Scientist: What surface does this minibinder cover?

Colleague: An acidic patch of loops and short helices, with some hydrophobic side chains and exposed backbone, on an aldehyde-activating protein from Alteromonadaceae. Every structure and binding effect we discuss is predicted by computation, not measured.

Scientist: The target sequence, possibly a single domain, is MAHTYFGACDCGQVELSLVLANTIDRYQTRACDCDFCAEHDLVYLSDPLAKLHINSMISLFHKRQGSQQAEFLCCVNCETVVAVSVTIDNVLRGAINAECLNDMDVLSEPELVSPKELSANEKLERWKTLWGSIELSEPD

The starting binder is NLARRIVLPLVDIIKAAMAQMGSKEEKRAFLERLLAEVEAMNRETPSSVYRKLARQIAIQRVRLQ

Predicted starting complex, target first:
């Protein structure tokens, strides 16, 4: 049985829907300790079977940090970071910023994680095991 | 996302207050007291704003570790 959850950026122009195989309370969220994620208070939710739909009425800003292959997807109007993403074998994968979800207050306390300590290959394997697919729709 | 728009500026105020504190222990004590107050407010008058604010305070506590 699929469970669908909704959210948006602060200004509402980036709309989010997250399809999960289980109810959202069954998922452990993660807080990355890198400077960017800490500065923006980012908390991630993902699952390899999840599908994140990003339907944006305006362009997204794709921000890369340091030498990371992953990109932060940001609303160009309100600057909300809605997701982190990477393309692997022509599939866009990622994790939602859980704090953008309407149901964020039912989520448990995040686990602090340090992916920056992983090699590039270890990060790639981590993403394959943790991140589901993203379907991104934004204006040309 | 109305509740988020109310809560995020409050989180910025909390972070600014913590920036004025000299120790991690002082910051932790501040967050614990504030969380208890917000949880008490939510018990008296349940509100999505209070629940979301409590969650953000708890996240700040996790990151303080």
């Amino acid at each position: 049985m699929a469970h669908t959850y909704f959210g948006a950026c602060d200004c509402g122009q980036v709309e989010l829907s997250l399809v999960l195989a289980n109810t959202i309370d069954r998922y452990q969220t993660r807080a990355c300790d890198c400077d960017f994620c800490a500065e923006h208070d980012l908390v991630y939710l993902s699952d390899p079977l999840a599908k994140l739909h990003i339907n944006s009425m305006i362009s997204l800003f794709h921000k890369r940090q340091g030498s990371q292959q992953a990109e932060f997807l940001c609303c160009v109007n309100c600057e909300t970071v809605v997701a982190v993403s990477v393309t692997i074998d022509n599939v866009l994968r990622g994790a939602i910023n859980a704090e953008c979800l309407n149901d964020m207050d039912v989520l448990s306390e995040p686990e602090l994680v340090s992916p920056k300590e992983l090699s590039a290959n270890e990060k790639l394997e981590r993403w394959k095991t943790l991140w589901g697919s993203i379907e991104l729709s934004e204006p040309d | 996302n109305l509740a988020r728009r109310i809560v995020l500026p409050l989180v910025d105020i909390i972070k600014a207050a913590m920036a004025q504190m000299g120790s991690k222990e002082e910051k932790r004590a501040f967050l614990e007291r504030l969380l208890a107050e917000v949880e008490a407010m939510n018990r008296e008058t349940p509100s999505s704003v209070y629940r979301k604010l409590a969650r953000q305070i708890a996240i700040q506590r996790v990151r303080l570790q």

How do they meet?

Colleague: The binder's first helix lies by the target's Asp10, Glu39 and Asp41. Its third helix spans target residues from Cys32 to Val43 and from Glu99 to Leu112. Each round tests binder substitutions against the incumbent, the best design so far.

Scientist: What does the first round, p.Arg55Asp, do?

Colleague: It ranks far worse. Arg55, in the binder's third helix, forms a salt bridge with the target's Glu99 and hydrogen bonds to the backbone of Met104, Leu107 and Ser108. The variant has no reliable binding pose, probably because aspartate is short, cannot donate those bonds and repels Glu99.

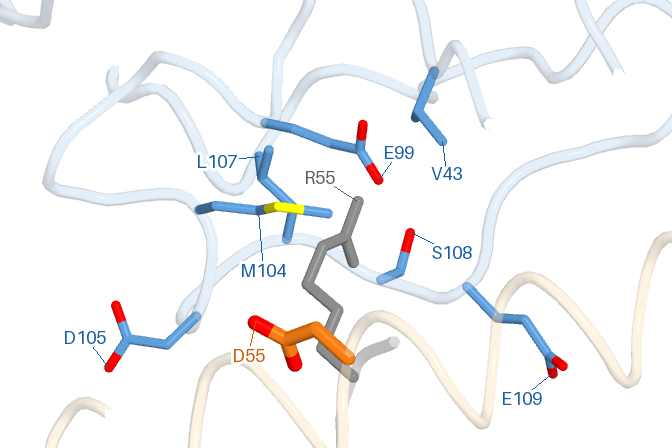
The p.Arg55Asp site near target Glu99, Met104 and Leu107, with the old side chain gray, the new one orange and target residues blue. Here and below, any dashes link polar atoms that lie close in one sampled model; only those that persist from model to model count as bonds in the text.

Scientist: And p.Leu8Gln + p.Arg61His?

Colleague: Predicted binding is essentially unchanged, so the starting design stays. Binder position 8, in the first helix, goes from grazing the target's Asp10 to grazing Asp41. His61 loses arginine's salt bridge to target Glu109, while binder Ile59 gains contact with Glu99. That bridge looks dispensable.

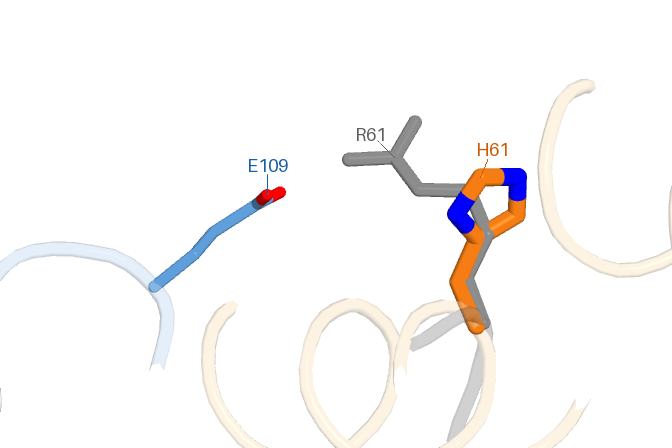
The p.Arg61His substitution beside target Glu109.

Scientist: What about p.Arg51His + p.Arg55Leu + p.Arg63Ile?

Colleague: Predicted affinity falls sharply, and no pose is trustworthy. These third-helix arginines held the target's Asp105, Glu99 and the backbone of Cys32, Cys37 and Leu42, respectively. Leucine and isoleucine offer neither charge nor side-chain hydrogen bonds, but the blame cannot be divided.

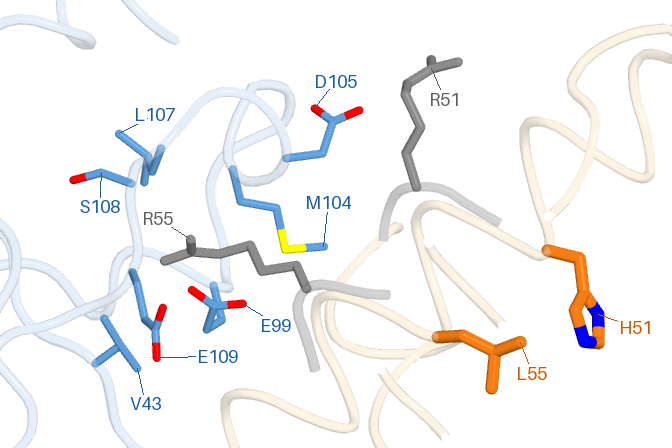
The p.Arg55Leu + p.Arg51His variant laid onto the earlier pose, near target Glu99, Met104 and Asp105.

Scientist: How does p.Gln56Asn + p.Arg63His fare?

Colleague: It ranks better and becomes the incumbent. The shorter Asn56 hydrogen bonds to target Asp41 instead of Glu99. His63 keeps contact with target Ala38 but gives up arginine's backbone bonds. Binder Ile59 now also rests against Asp41 and Glu99, though Arg55 and Gln60 lose some contacts. The helix may seat better with shorter side chains, but neither substitution can be credited alone.

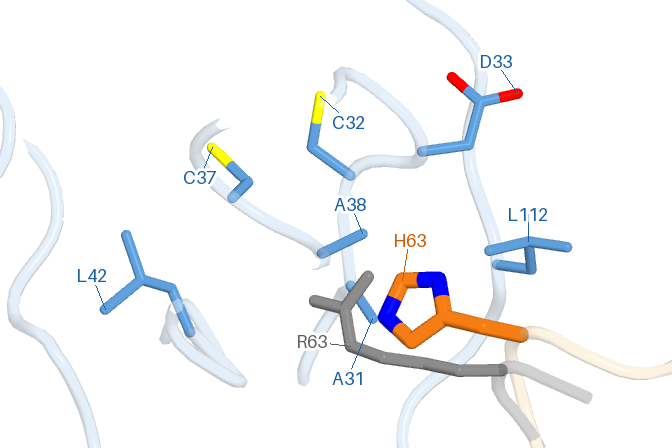
The p.Arg63His substitution among target Ala31, Cys32, Cys37, Ala38 and Leu42.

Scientist: From there, p.Leu8Ser + p.His63Lys?

Colleague: The calculation strongly disfavors it and finds no dependable pose. Binder Leu8 only brushed target Asp10, while His63 lay against Ala38. Flexible lysine may replace a flat ring poorly, or serine may weaken the first helix.

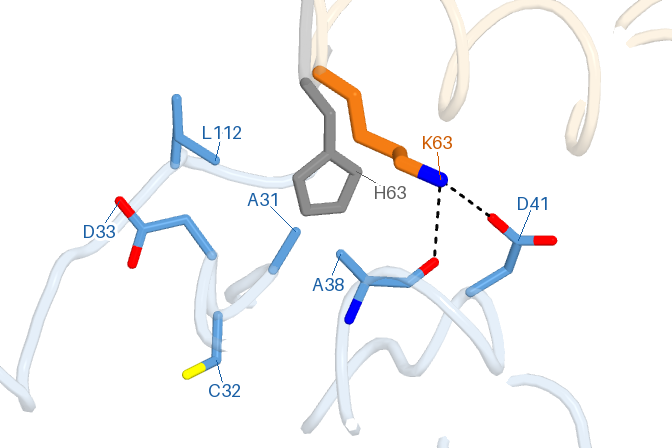
The p.His63Lys substitution near target Cys32, Ala38 and Asp41.

Scientist: What happens with p.Arg4Gln + p.Lys15Glu?

Colleague: Predicted binding is much weaker, with the placement uncertain. In the binder's first helix, Arg4 paired with target Asp10 and Lys15 with Asp41. Neutralizing one and reversing the other plausibly replaces attraction with repulsion.

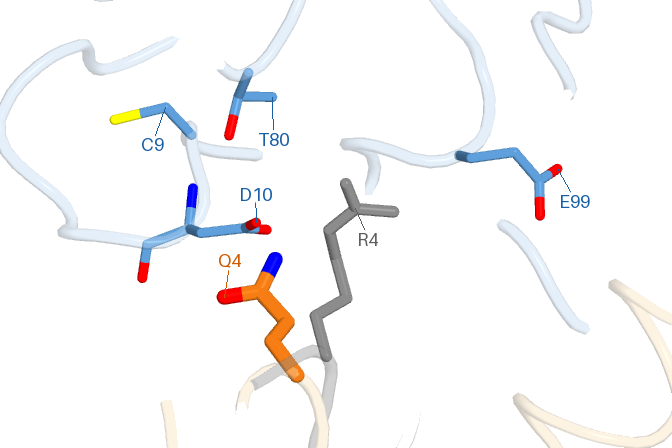
The p.Arg4Gln site laid onto the earlier pose, near target Cys9, Asp10 and Glu99.

Scientist: Next, p.Arg55Ile + p.Asn56His + p.Arg61Tyr?

Colleague: That ranks far below the incumbent and yields no convincing complex. It removes the binder's salt bridges to target Glu99 and Glu109 and replaces the asparagine bonded to Asp41. Since losing Arg61 was tolerated earlier, I suspect position 55 most, without proof.

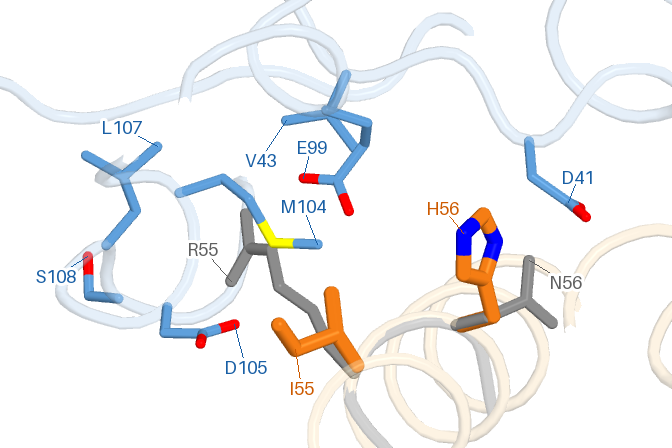
The p.Arg55Ile + p.Asn56His variant laid onto the earlier pose, near target Asp41, Glu99 and Met104.

Scientist: And p.Ala16Glu + p.Ile59Phe + p.His63Gln?

Colleague: Predicted affinity drops steeply, and the pose is unresolved. Binder Ile59 nestled among the target's Asp41, Val43, Glu99 and Pro110, where phenylalanine may be too bulky. Gln63 also removes the ring beside Ala38, and Glu16 adds negative charge where alanine made no lasting contact.

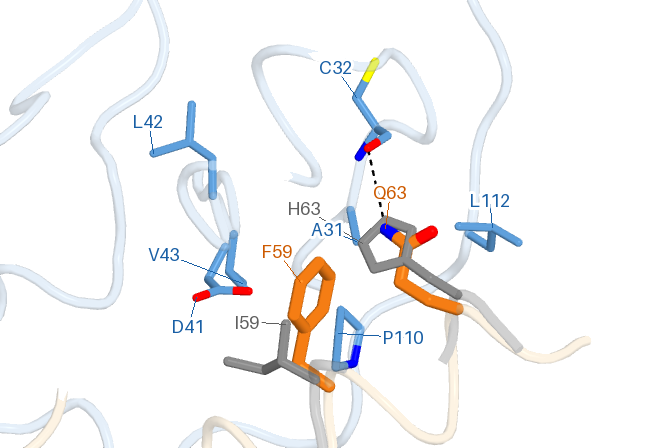
The p.Ile59Phe + p.His63Gln substitutions near target Asp41, Val43 and Pro110.

Scientist: What comes of p.Leu8Ala + p.Arg61Glu?

Colleague: Predicted binding is greatly reduced, with no credible pose. Binder Glu61 would face the target's Glu109, arginine's former partner. Repulsion could explain why this differs from histidine there, although trimming Leu8 near target Asp10 may contribute.

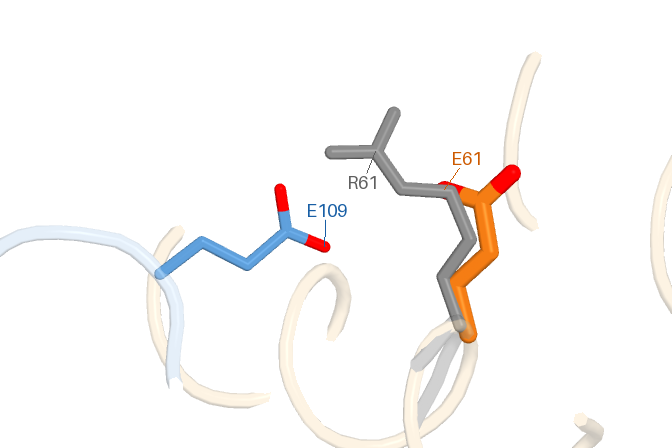
The p.Arg61Glu site laid onto the earlier pose, beside target Glu109.

Scientist: How about p.Lys15Arg + p.Arg55Gln + p.Ile59Arg?

Colleague: It is heavily disfavored by the calculation, which cannot place it reliably. Binder position 15 stays positive, but Gln55 cannot form a salt bridge with target Glu99, and Arg59 puts a long, charged group where isoleucine touched Val43 and Pro110. Extra arginines apparently don't compensate.

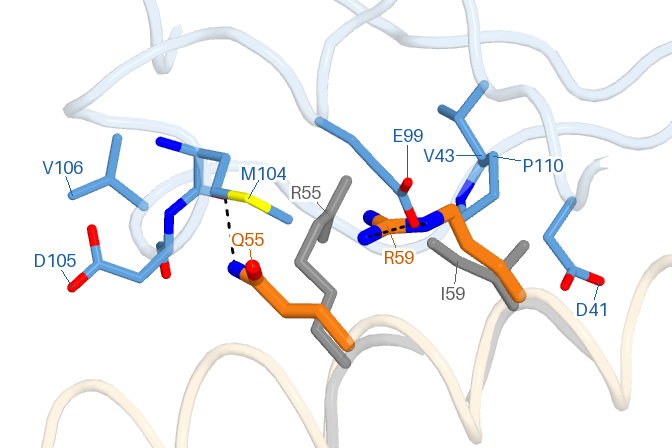
The p.Arg55Gln + p.Ile59Arg substitutions near target Val43, Glu99 and Pro110.

Scientist: Then p.Leu8Pro + p.Ala54Ile + p.Ile59Val?

Colleague: Predicted affinity rises, and all three are carried forward. Binder Pro8 sits against target Asp10, which leucine only skimmed. The smaller Val59 keeps Asp41 and Val43 but releases Glu99 and Pro110. Position 54, in the third helix, has no stable contact before or after. Binder Arg4 trades its Asp10 salt bridge for contact with target Ala8 and a hydrogen bond to Asn102. Proline might reshape the first helix usefully, but this round doesn't isolate it.

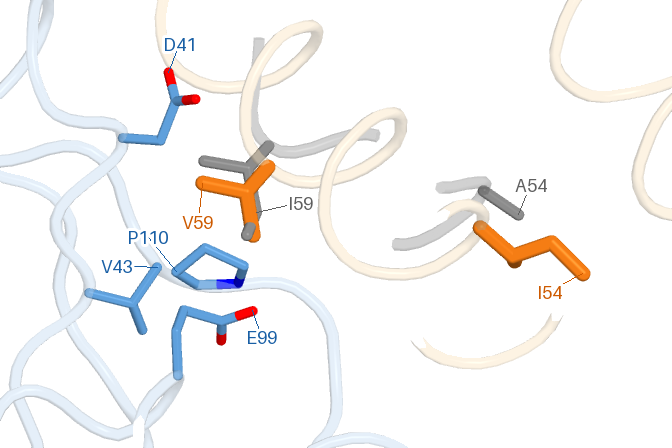
The p.Ile59Val + p.Ala54Ile substitutions, with target Asp41, Val43, Glu99 and Pro110.

Scientist: What does p.Arg4Lys + p.Arg55Ala + p.Val62Leu give?

Colleague: A far worse ranking, and no settled pose. Binder Arg4 bonded to target Asn102 and the backbone of Ala8 and Cys100, a spread that lysine may struggle to cover. Ala55 abandons the Glu99 salt bridge, and Leu62 may crowd valine's spot against target Glu109, Pro110 and Leu112.

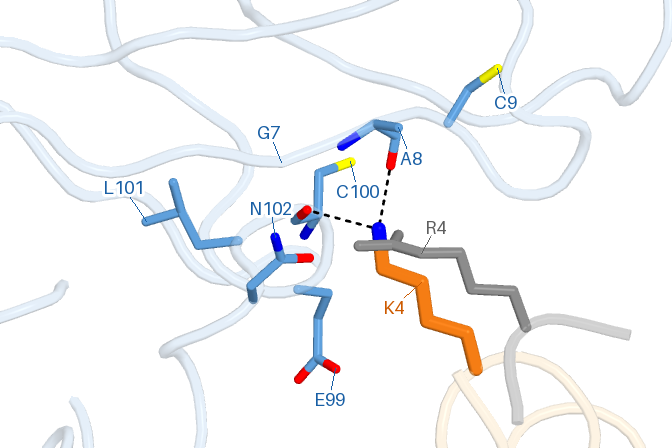
The p.Arg4Lys substitution near target Ala8, Cys100 and Asn102.

Scientist: And p.Arg55Met by itself?

Colleague: Predicted binding is far weaker. Methionine still touches target Met104 but loses the Glu99 salt bridge and the backbone bonds to Leu107 and Ser108. Binder His63 also loses its hold on target Ala31, Asp41 and Leu42, though Arg61 regains Glu109. A long side chain seems insufficient without arginine's charged, hydrogen-bonding tip.

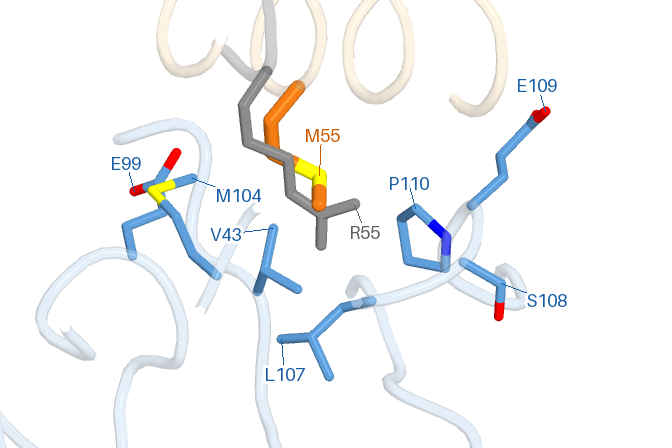
The p.Arg55Met substitution near target Glu99, Met104, Leu107 and Ser108.

Scientist: What about p.Arg51Lys + p.Asn56Tyr?

Colleague: The calculation disfavors it by a wide margin. Binder Lys51 touches target Asp105 without the salt bridge, and Tyr56 touches Asp41 without the hydrogen bond. Binder Gln60 picks up a bond to Asp41, but Val59 and His63 lose contact with it. Mere contact seems a poor replacement for polar pairing.

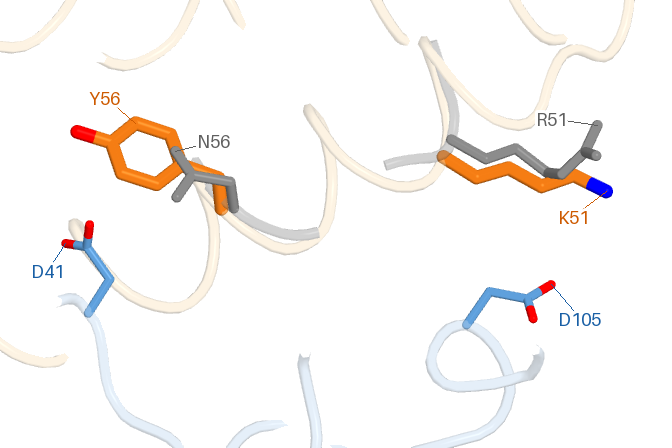
The p.Asn56Tyr + p.Arg51Lys substitutions, with target Asp41 and Asp105.

Scientist: And p.Ala58Lys?

Colleague: Predicted binding is improved, making this the incumbent. Neither residue at this third-helix position steadily touches the target, and binder Val62 loses target Leu112, so the contacts don't explain it. Longer-range attraction to the acidic surface is one possibility.

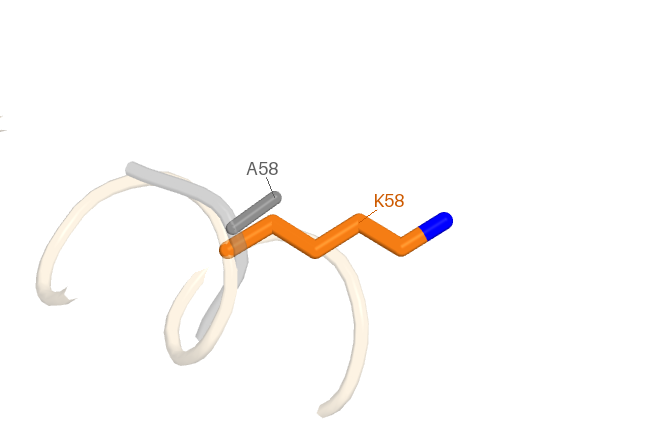
The p.Ala58Lys substitution, with no target residue close enough to draw.

Scientist: How does p.Arg55Ser do?

Colleague: It ranks worse, so Arg55 stays. Serine hydrogen bonds to target Glu99 but loses the salt bridge, the Met104 contact and the Leu107 backbone bond. Binder Lys52 shifts from Met104 to the Glu99 backbone. Keeping a polar link may explain why the drop is milder than with methionine, though the incumbent differs too.

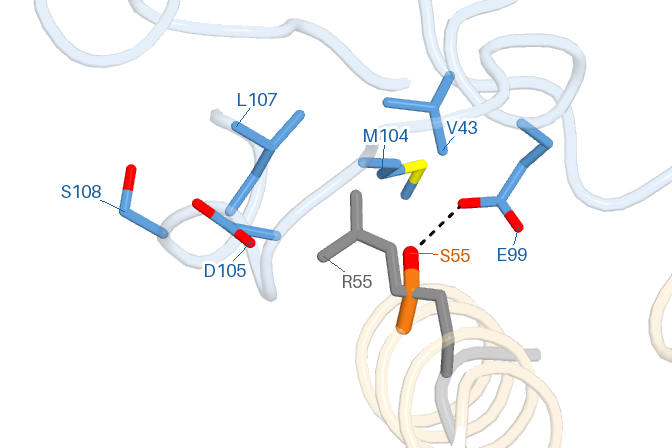
The p.Arg55Ser substitution near target Glu99, Met104 and Leu107.

Scientist: Which design is best overall?

Colleague: The one carrying p.Leu8Pro + p.Ala54Ile + p.Gln56Asn + p.Ala58Lys + p.Ile59Val + p.Arg63His. It ranks far better than the start, and its interface is predicted with confidence.

Its sequence is NLARRIVPPLVDIIKAAMAQMGSKEEKRAFLERLLAEVEAMNRETPSSVYRKLIRNIKVQRVHLQ

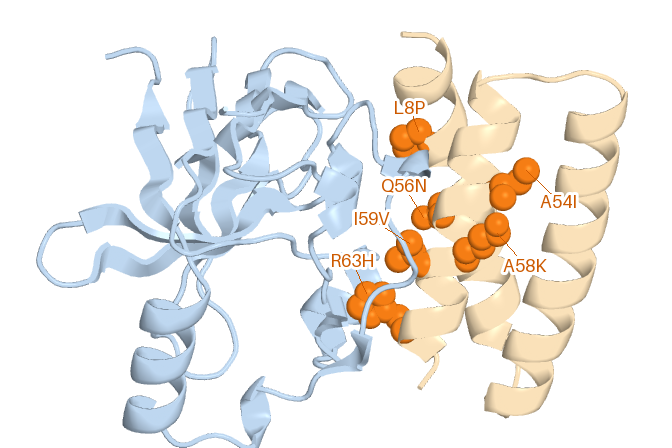
The whole final complex, with the target pale blue, the binder pale orange and side chains that differ from the start as orange spheres.

Scientist: So what does this target want from a binder?

Colleague: The predictions most clearly favor arginine at binder position 55, pairing with target Glu99 and bonding to nearby backbone. Every variant replacing it ranks worse.

The other preferences rest mostly on combined substitutions. In the first helix, they are Arg4 for hydrogen bonds around target Ala8, Cys100 and Asn102, Pro8 against Asp10, and Lys15 pairing with Asp41. In the third, they are a small polar Asn56 for Asp41, compact hydrophobic valines at 59 and 62 against Val43 and Pro110, and the His63 ring near Cys32, Ala38 and Leu42. Lys52 lies against target Met104, Arg51 seems worth keeping, and lysine at 58 is favored without direct contact.

The predictions argue against acidic residues facing the target's carboxylates, bulky side chains at 56 or 59, and purely hydrophobic replacements for well-placed polar groups.